Researcher: Let me set out the two sequences first. The target is acriflavine resistance protein A from Actinomyces, possibly just one domain of it: MPLSSDLTTLQTLHSTLSGDVDSAHSIVSGTDTSLASAVWESPNADSFRSAWDEFRPKLIQFEQVLASAACDVANNHNNIAEANGVTDQPELPQVESYDA
The starting binder is an antibody Fv, heavy chain followed by light: VH: EVQLQESGPSLVKPSQTLSLTCSVTGDSITYDLWSWIRKFPGNKLEYMGYIDGRGDTNYHPSLKSRISITRDTSKNQYYLQLNSVTTEDTATYYCASYLIRVWGAGTTVTVSS VL: DIVLTQSPATLSVTPGDSVSLSCRASQSVGSSLHWYQQKSHESPRLLIKYASKSVSGIPSRFSGSGSGTDFTLSINSVETEDFGMYFCQQSYKLPYTFGGGTKLEIK

Modelled complex:
């Protein structure tokens, strides 16, 4: 059915975005520690520390964007299912960022 | 604005455990490294260790046998426990973030009979 | 452990003087050396990160230089609010260590 196929695409996107929230968090938290504890000195090391300083807050902000998008996808999915009397599909949960 | 605030007892008896709390606002402790640092009488500073955003710890080798740093992410707090204290542990204790390099105001702990 | 030696231990100056504080490492720390100020009854405050990088909200009269083992914090035209303790700290290798500090006091 076209409606069931459309709802499945939202379920897939919701799952992808939820996983991406976790991945973004892991990149930040892992890089924070590994970079801090590494005995690494070179012009490239100096450049990367500066780049991480600048990029890190943007990646945290992007994690929040991913969570917000996943929530919107869940809301649209659940509203479409309700409006069309669909009872054979799961309700999609809200997704929170780690900084929430 | 990120703020850190230490709390705990100001007097601890020798052989007991020193327990301190750091309350963090304005940032999540699930990122960065969250440190404990102490300043002895005479202005000597010692980096005691950290707990990172994943909950992993690293301790100063001289403290490894008696230090524990833990956290509660739901309260956005992290904790210091220092076992078997002596008068040599008398110091002002600070919590601090490693990356944004903001410190708490500090709390003075005296170890005395 | 990497030992950081700060000199002088005490520096007595008149407001308006320009001063330099030294931090020397027992082995190279590259540029992973940071400067903090601590006034009486206050938290330590970051002044300079990674030897020479400015920090938002810190007056431009504070600057840092050096790499490897020799580092300098410079204060151009000391103001009365600048008196207090100054510490260097290395983040090159665990355990992280601090210098013994320099006390900046009014002459």
């Amino acid at each position: 059915m076209p409606l069931s196929s459309d709802l499945t695409t939202l379920q897939t996107l919701h799952s992808t975005l939820s996983g991406d929230v976790d991945s973004a968090h892991s990149i930040v938290s892992g890089t924070d520690t590994s970079l801090a504890s590494a005995v690494w000195e070179s012009p490239n090391a100096d450049s990367f520390r500066s780049a991480w300083d600048e990029f890190r807050p943007k990646l945290i902000q992007f994690e929040q964007v991913l969570a917000s998008a996943a929530c919107d996808v869940a809301n649209n999915h659940n509203n479409i299912a309700e409006a069309n009397g669909v009872t054979d599909q799961p309700e999609l949960p809200q997704v929170e960022s780690y900084d929430a | 604005e990120v703020q850190l605030q230490e709390s705990g007892p100001s007097l601890v008896k020798p052989s007991q455990t020193l327990s301190l709390t750091c309350s963090v606002t304005g940032d999540s402790i699930t990122y960065d490294l969250w440190s404990w640092i102490r300043k002895f009488p005479g202005n000597k500073l010692e980096y005691m260790g950290y707990i990172d955003g994943r909950g992993d710890t690293n301790y100063h080798p001289s403290l490894k046998s008696r230090i524990s740093i833990t956290r509660d992410t739901s309260k956005n707090q992290y904790y210091l426990q220092l076992n078997s204290v002596t008068t040599e542990d008398t110091a002002t204790y600070y919590c601090a973030s490693y990356l944004i390099r903001v410190w708490g105001a500090g709390t003075t702990v005296t170890v005395s009979s | 452990d990497i030992v950081l030696t700060q000199s002088p231990a005490t520096l007595s100056v008149t407001p308006g003087d320009s001063v330099s504080l030294s931090c020397r490492a027992s082995q190279s720390v590259g540029s992973s050396l940071h400067w903090y100020q601590q006034k009486s009854h206050e938290s330590p405050r970051l002044l300079i990160k990674y030897a020479s990088k400015s920090v938002s909200g810190i007056p431009s009269r504070f600057s840092g230089s050096g790499s490897g083992t020799d580092f300098t914090l410079s204060i151009n035209s000391v103001e009365t609010e600048d008196f207090g303790m100054y510490f260097c700290q290395q983040s090159y290798k665990l355990p992280y260590t601090f210098g013994g500090g320099t006390k900046l006091e009014i002459k």
Where on the target does it sit?

Modeller: Mostly on helical residues running from H25 to S37 and from D46 to E63, with the loop at A38 to E41 and the tail at Y98 and D99 alongside. The heavy chain covers H25 to T33, R56 to E63 and the tail, while the light chain covers V39 to S50. The two meet around A36 and D53. The surface mixes acidic residues (D32, E41, D46, D53, E63) with small or greasy ones (V28, A36, V39, I60) and two arginines, R49 and R56. Numbering is sequential along each chain. Everything here, structures and outcomes alike, is computed, with binding judged by a model's interface score and never measured.

Researcher: The first trial is heavy L99Y, in CDR-H3. In the starting design, L99 rests against target D32 and R56. Is L99Y harmful or helpful?

Modeller: Helpful, apparently: the predicted binding is better, so Y99 is carried forward in the new incumbent. Y99 still lies against D32 and R56, adds W52, and its side chain hydrogen-bonds to the backbone of D32. Nearby, heavy R101 gains a salt bridge with target D53. A likely reason is that tyrosine offers both an aromatic ring and a polar hydroxyl, where leucine offers only grease.

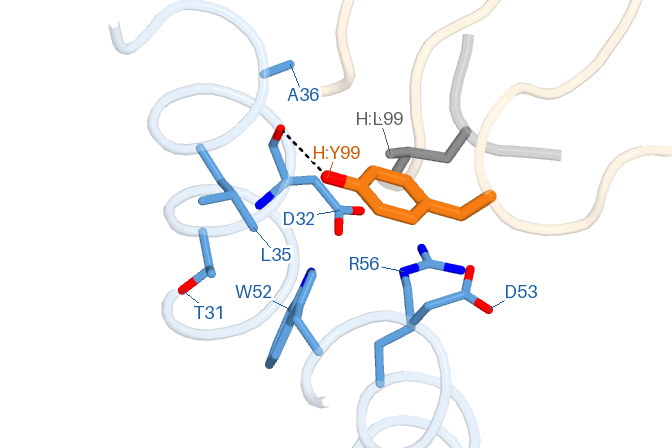
Close-up of heavy L99Y, old side chain in gray and new one in orange, with target residues T31, D32, L35, A36, W52, D53 and R56 in blue. Throughout, dashed lines are the polar contacts of just the one model drawn; the discussion ignores those that don't recur across predictions.

Researcher: Next come two light-chain replacements together, S31H in CDR-L1 and Y92L in CDR-L3. S31 hydrogen-bonds to target D46, and Y92 lies against target E41. Would the pair be a gain or a loss for binding to the target?

Modeller: A gain, by the predictions, and both replacements join the incumbent. H31 keeps a hydrogen bond to D46 and adds side-chain packing there, while L92 leaves E41 and settles against V39. Leucine probably suits greasy V39 better than acidic E41. The two changes arrive together, though, so neither can claim the gain.

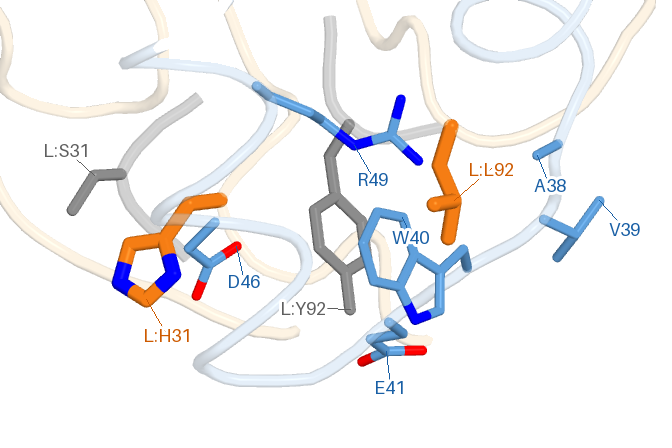
Close-up of light S31H and Y92L, with target residues A38, V39, W40, E41, D46 and R49.

Researcher: Now heavy Y99L, which restores the starting leucine in the current background. Y99 contacts target D32, W52 and R56. Tell me if Y99L compromises binding.

Modeller: Yes, binding is predicted to be compromised, and the incumbent keeps Y99. L99 touches only D32 and R56. The hydrogen bond to D32 and the W52 contact go, as does the salt bridge between heavy R101 and target D53. This mirrors the first trial, and the same inference fits: leucine cannot supply the ring and hydroxyl.

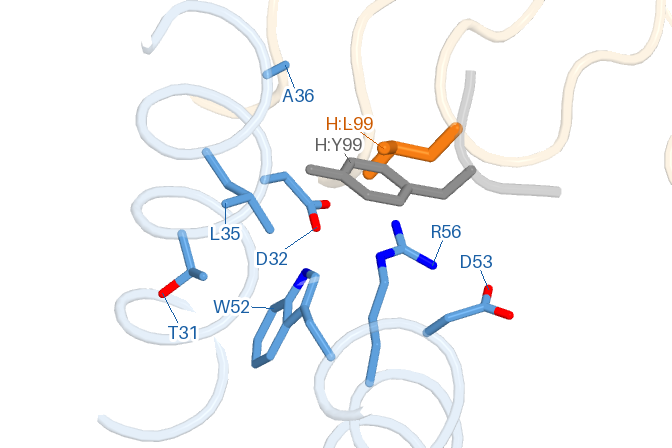
Close-up of heavy Y99L, with target residues T31, D32, L35, A36, W52, D53 and R56.

Researcher: Suppose heavy Y31N were introduced into the binder. Y31, in CDR-H1, nestles among target H25, V28, I60 and Y98 and hydrogen-bonds to E63. What would happen to binding?

Modeller: It would probably weaken a great deal, so the incumbent stands. The model doesn't place N31 confidently, so there are no new contacts to trust. Asparagine is polar but small and has no ring, which probably leaves the greasy part of this pocket poorly filled.

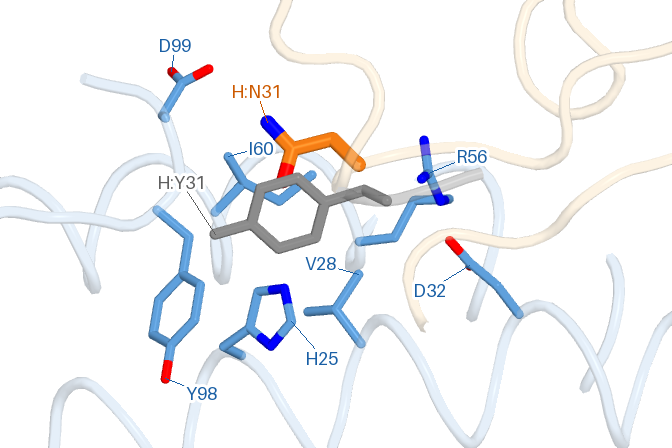
Close-up of heavy Y31N, the variant laid onto the earlier design's pose, with target residues H25, V28, D32, R56, I60, Y98 and D99.

Researcher: In light CDR-L3, S91 only grazes target A36. Is light S91Y harmful or helpful?

Modeller: Neither, apparently; the prediction is about level, and the incumbent is unchanged. Y91 also does no more than graze A36. Elsewhere, heavy Y50 picks up a hydrogen bond to target S37 while light L94 loses its contact with the same residue. The position probably lies too far from the target for a larger side chain to matter much.

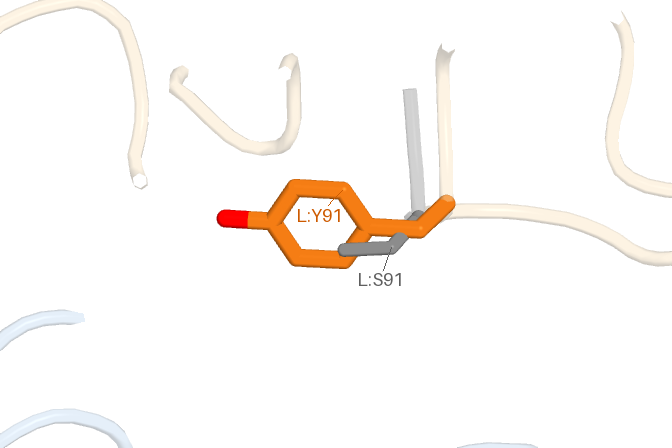
Close-up of light S91Y, where no target residue is close enough to be drawn.

Researcher: The next trial pairs heavy Y99R with light V29Y. Y99 has the D32, W52 and R56 contacts already described, and V29, in CDR-L1, lightly touches target E41. Would the pair be a gain or a loss for binding to the target?

Modeller: A loss, on the predictions, so neither replacement is kept. R99 forms salt bridges with target D32 and D53, but it also sits close to R56, and heavy R101 loses its own bridge to D53. Y29 makes no lasting contact with the target. Crowding positive charge near R56 may offset what the new bridges bring, though the pairing leaves the blame unassigned.

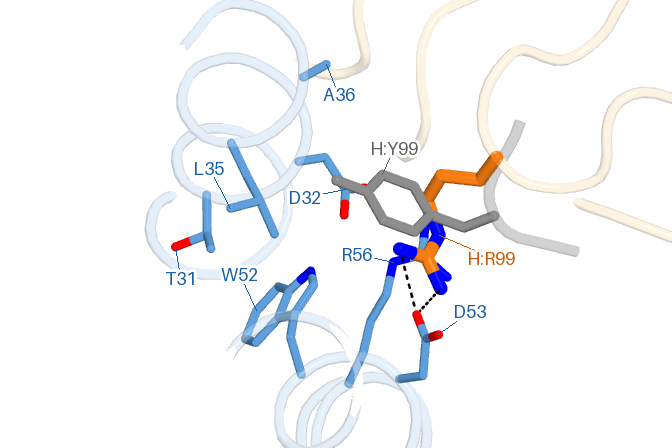
Close-up of heavy Y99R, with target residues T31, D32, L35, A36, W52, D53 and R56.

Researcher: Light Y50, in CDR-L2, lies against target R49. Tell me if light Y50L compromises binding.

Modeller: No, predicted binding is essentially intact, but with nothing gained the incumbent stays. L50 shifts from R49 to neighbouring S50, and heavy Y50 loses its contact with target T33. The light-chain tyrosine's ring seems to contribute little that leucine cannot replace.

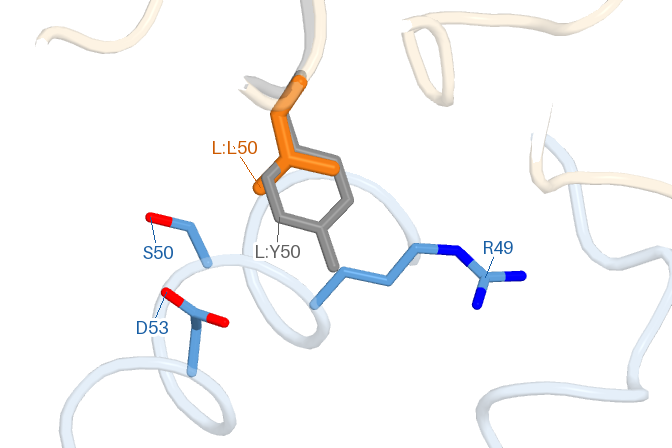
Close-up of light Y50L, with target residues R49, S50 and D53.

Researcher: Suppose heavy D32N and light H31S were introduced together. Heavy D32 hydrogen-bonds to target D32 through its backbone, and light H31 bonds to and packs against target D46. What would happen to binding?

Modeller: Probably little change at all, and the incumbent is kept. N32 holds the same backbone hydrogen bond, which fits, since that contact doesn't use the side chain. S31 keeps a hydrogen bond to D46 but loses the packing. Because the two are tested together, small opposing effects could be hidden.

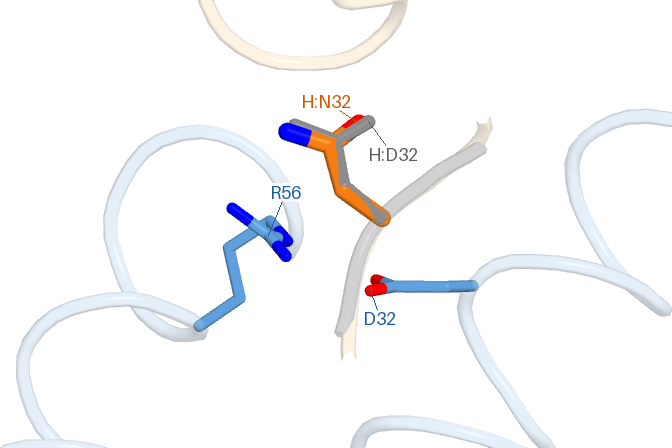
Close-up of heavy D32N, with target residues D32 and R56.

Researcher: Another light-chain pair: S32T in CDR-L1 and Y50H in CDR-L2. S32 brushes target R49, and Y50 lies against that same arginine. Is the pair harmful or helpful?

Modeller: Neither, apparently; it is predicted to be on a par with the incumbent, which remains. T32 makes fuller contact with R49, and H50 stays against R49 while adding a hydrogen bond to target D53. Heavy Y50 loses its T33 contact. The extra light-chain contacts don't translate into a better prediction, and nothing in them clearly says why.

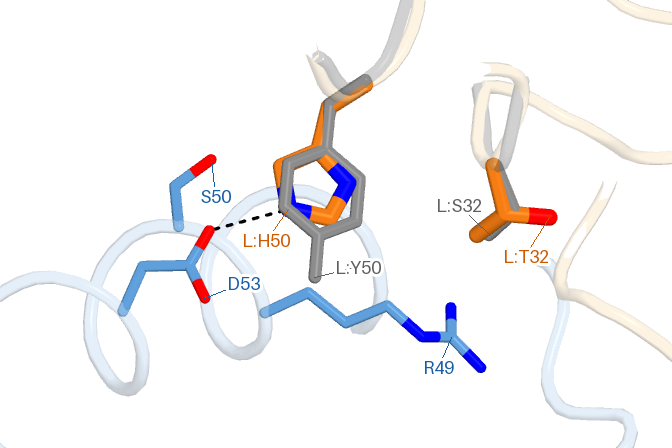
Close-up of light S32T and Y50H, with target residues R49, S50 and D53.

Researcher: Now heavy Y50K, in CDR-H2, with light L92G. Heavy Y50 sits against target T33, and L92 against V39. Would the pair be a gain or a loss for binding to the target?

Modeller: A loss, and a large one by the predictions, so both are dropped. Neither K50 nor G92 is placed confidently, so their contacts can't be read. Glycine has no side chain to cover V39, and lysine swaps an aromatic ring for a flexible charge; either could contribute, and the trial cannot separate them.

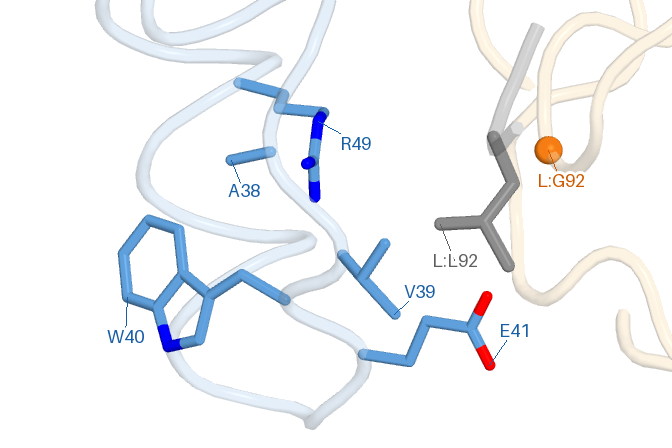
Close-up of light L92G, with target residues A38, V39, W40, E41 and R49.

Researcher: Back to CDR-H3 with heavy Y99I, alone. Y99 still has its contacts with target D32, W52 and R56. Tell me if Y99I compromises binding.

Modeller: Yes, binding is predicted to be badly compromised, and the incumbent keeps Y99. I99 has no lasting contact with the target at all. Like leucine, isoleucine lacks the ring and hydroxyl. Why it should fare so much worse than leucine isn't clear from the contacts, beyond its failure to settle on the target.

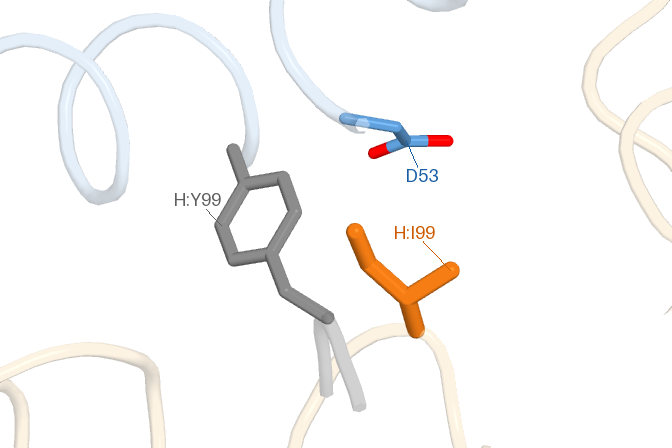
Close-up of heavy Y99I, the old binder laid onto the new pose, with target residue D53.

Researcher: Suppose heavy Y31I and heavy R54H were introduced together. Y31 has its H25, V28, I60, Y98 and E63 contacts, and R54, in CDR-H2, rests against target S29. What would happen to binding?

Modeller: It would probably weaken severely, so the incumbent stands. I31 still covers V28 and I60 and reaches S29, but loses H25, Y98 and the hydrogen bond to E63. H54 actually gains, bonding to and packing against S29 and T33. Isoleucine has no polar group to offer E63, which may matter here, though the pairing prevents a firm verdict.

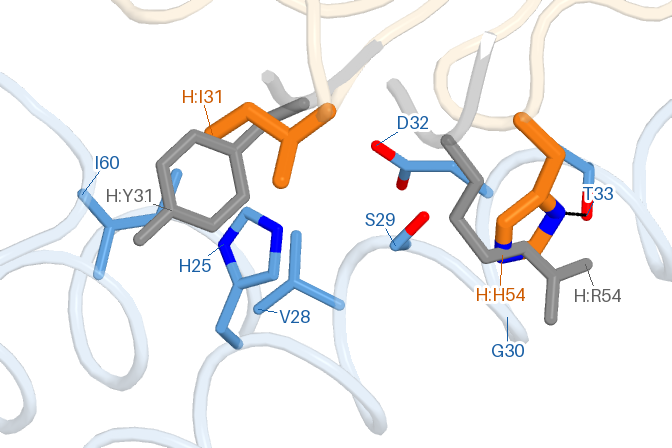
Close-up of heavy Y31I and R54H, with target residues H25, V28, S29, G30, D32, T33 and I60.

Researcher: Light Y96, in CDR-L3, hydrogen-bonds through its side chain to the backbone of target A36. Is light Y96L harmful or helpful?

Modeller: Neither, apparently; the predicted result is about the same, and the incumbent is unchanged. L96 makes no lasting contact, as leucine cannot form that hydrogen bond. However, heavy Y99 now bonds to the backbone of A36, and heavy R54 gains hydrogen bonds at S26 and S29, which may compensate.

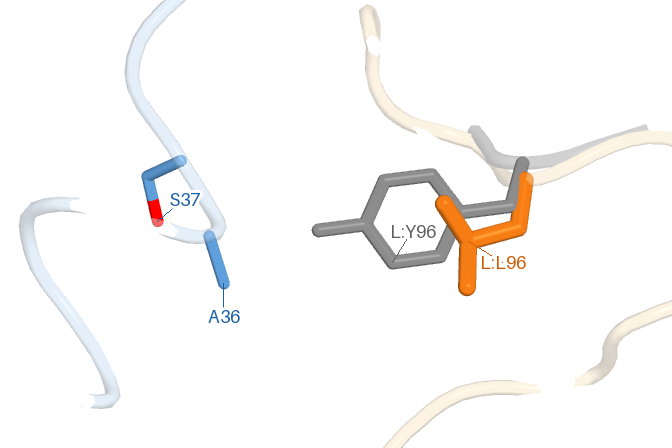
Close-up of light Y96L, with target residues A36 and S37.

Researcher: Two heavy-chain replacements, Y31V and Y50R. Y31 has the same five target partners as before, and Y50 sits against target T33. Would the pair be a gain or a loss for binding to the target?

Modeller: A loss, again a large one on the predictions, and the incumbent keeps both tyrosines. V31 touches only V28, while R50 hydrogen-bonds to S37. Valine is probably too small to fill the space tyrosine occupies, but R50 may share the blame.

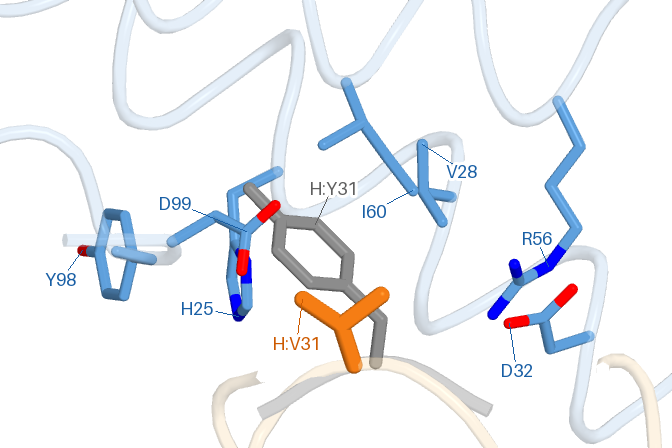
Close-up of heavy Y31V, with target residues H25, V28, D32, R56, I60, Y98 and D99.

Researcher: Next, heavy D27N in CDR-H1 with light S28G in CDR-L1. D27 sits near target D99, like charge facing like, and S28 hydrogen-bonds to target E41. Tell me if the pair compromises binding.

Modeller: Yes, binding is predicted to be compromised, and neither replacement is kept. N27 removes the charge clash but only skims D99. G28 has no side chain to bond with E41, a plausible cost. Heavy T30 also loses its backbone hydrogen bond to target H25, so the cause stays open.

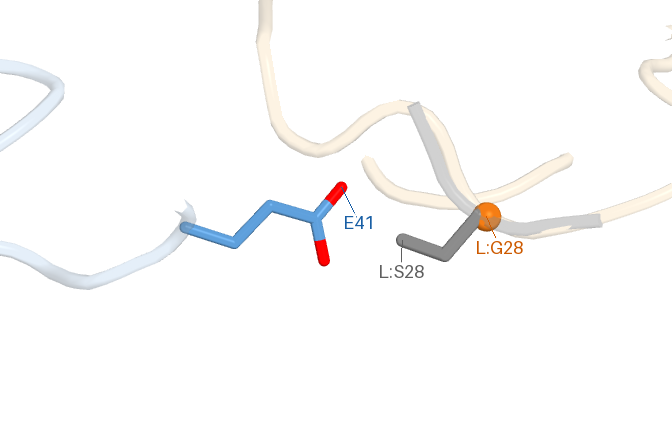
Close-up of light S28G, with target residue E41.

Researcher: So which design is the overall best?

Modeller: The incumbent set by the second trial, carrying heavy L99Y, light S31H and light Y92L. It is predicted to bind far better than the start, though the modelled interface earns only moderate confidence. Heavy chain, then light: VH: EVQLQESGPSLVKPSQTLSLTCSVTGDSITYDLWSWIRKFPGNKLEYMGYIDGRGDTNYHPSLKSRISITRDTSKNQYYLQLNSVTTEDTATYYCASYYIRVWGAGTTVTVSS VL: DIVLTQSPATLSVTPGDSVSLSCRASQSVGHSLHWYQQKSHESPRLLIKYASKSVSGIPSRFSGSGSGTDFTLSINSVETEDFGMYFCQQSLKLPYTFGGGTKLEIK

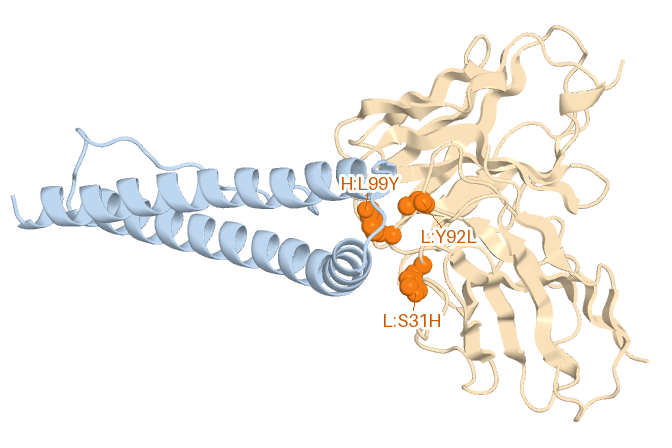
The whole final complex, target in pale blue and binder in pale orange, with the side chains that differ from the start as orange spheres.

Researcher: What does this target want from a binder, then?

Modeller: Above all, the predictions favor tyrosine at heavy 31 and heavy 99. Heavy 31 faces a mostly greasy pocket with E63 at hand, so it needs a ring and a hydroxyl together. Asparagine alone is very costly there, and isoleucine and valine do badly too, though each comes with a partner. At heavy 99, beside D32, W52 and R56, tyrosine beats leucine in both directions and isoleucine is far worse. Arginine also loses, but in a pair, so extra positive charge near R56 is a caution, not a rule.

Heavy 50 is best left as tyrosine: lysine and arginine both appear in heavy losses, always with company. Its contact with T33 is not itself decisive, since several level trials lose it.

On the light chain, a greasy side chain at 92 looks sensible against V39, with glycine a risk, but neither point is isolated. Histidine at 31 is less certain, because returning to serine, alongside heavy D32N, costs little. Light 50, 91 and 96 tolerate change, which makes them reasonable places to vary for other purposes. Positive charge does suit D53, where light K49 and heavy R101 form salt bridges, although neither residue is itself replaced in any trial.

The broader lesson is to protect the few side chains that combine shape with a polar contact, and not to count contacts as if each were worth the same.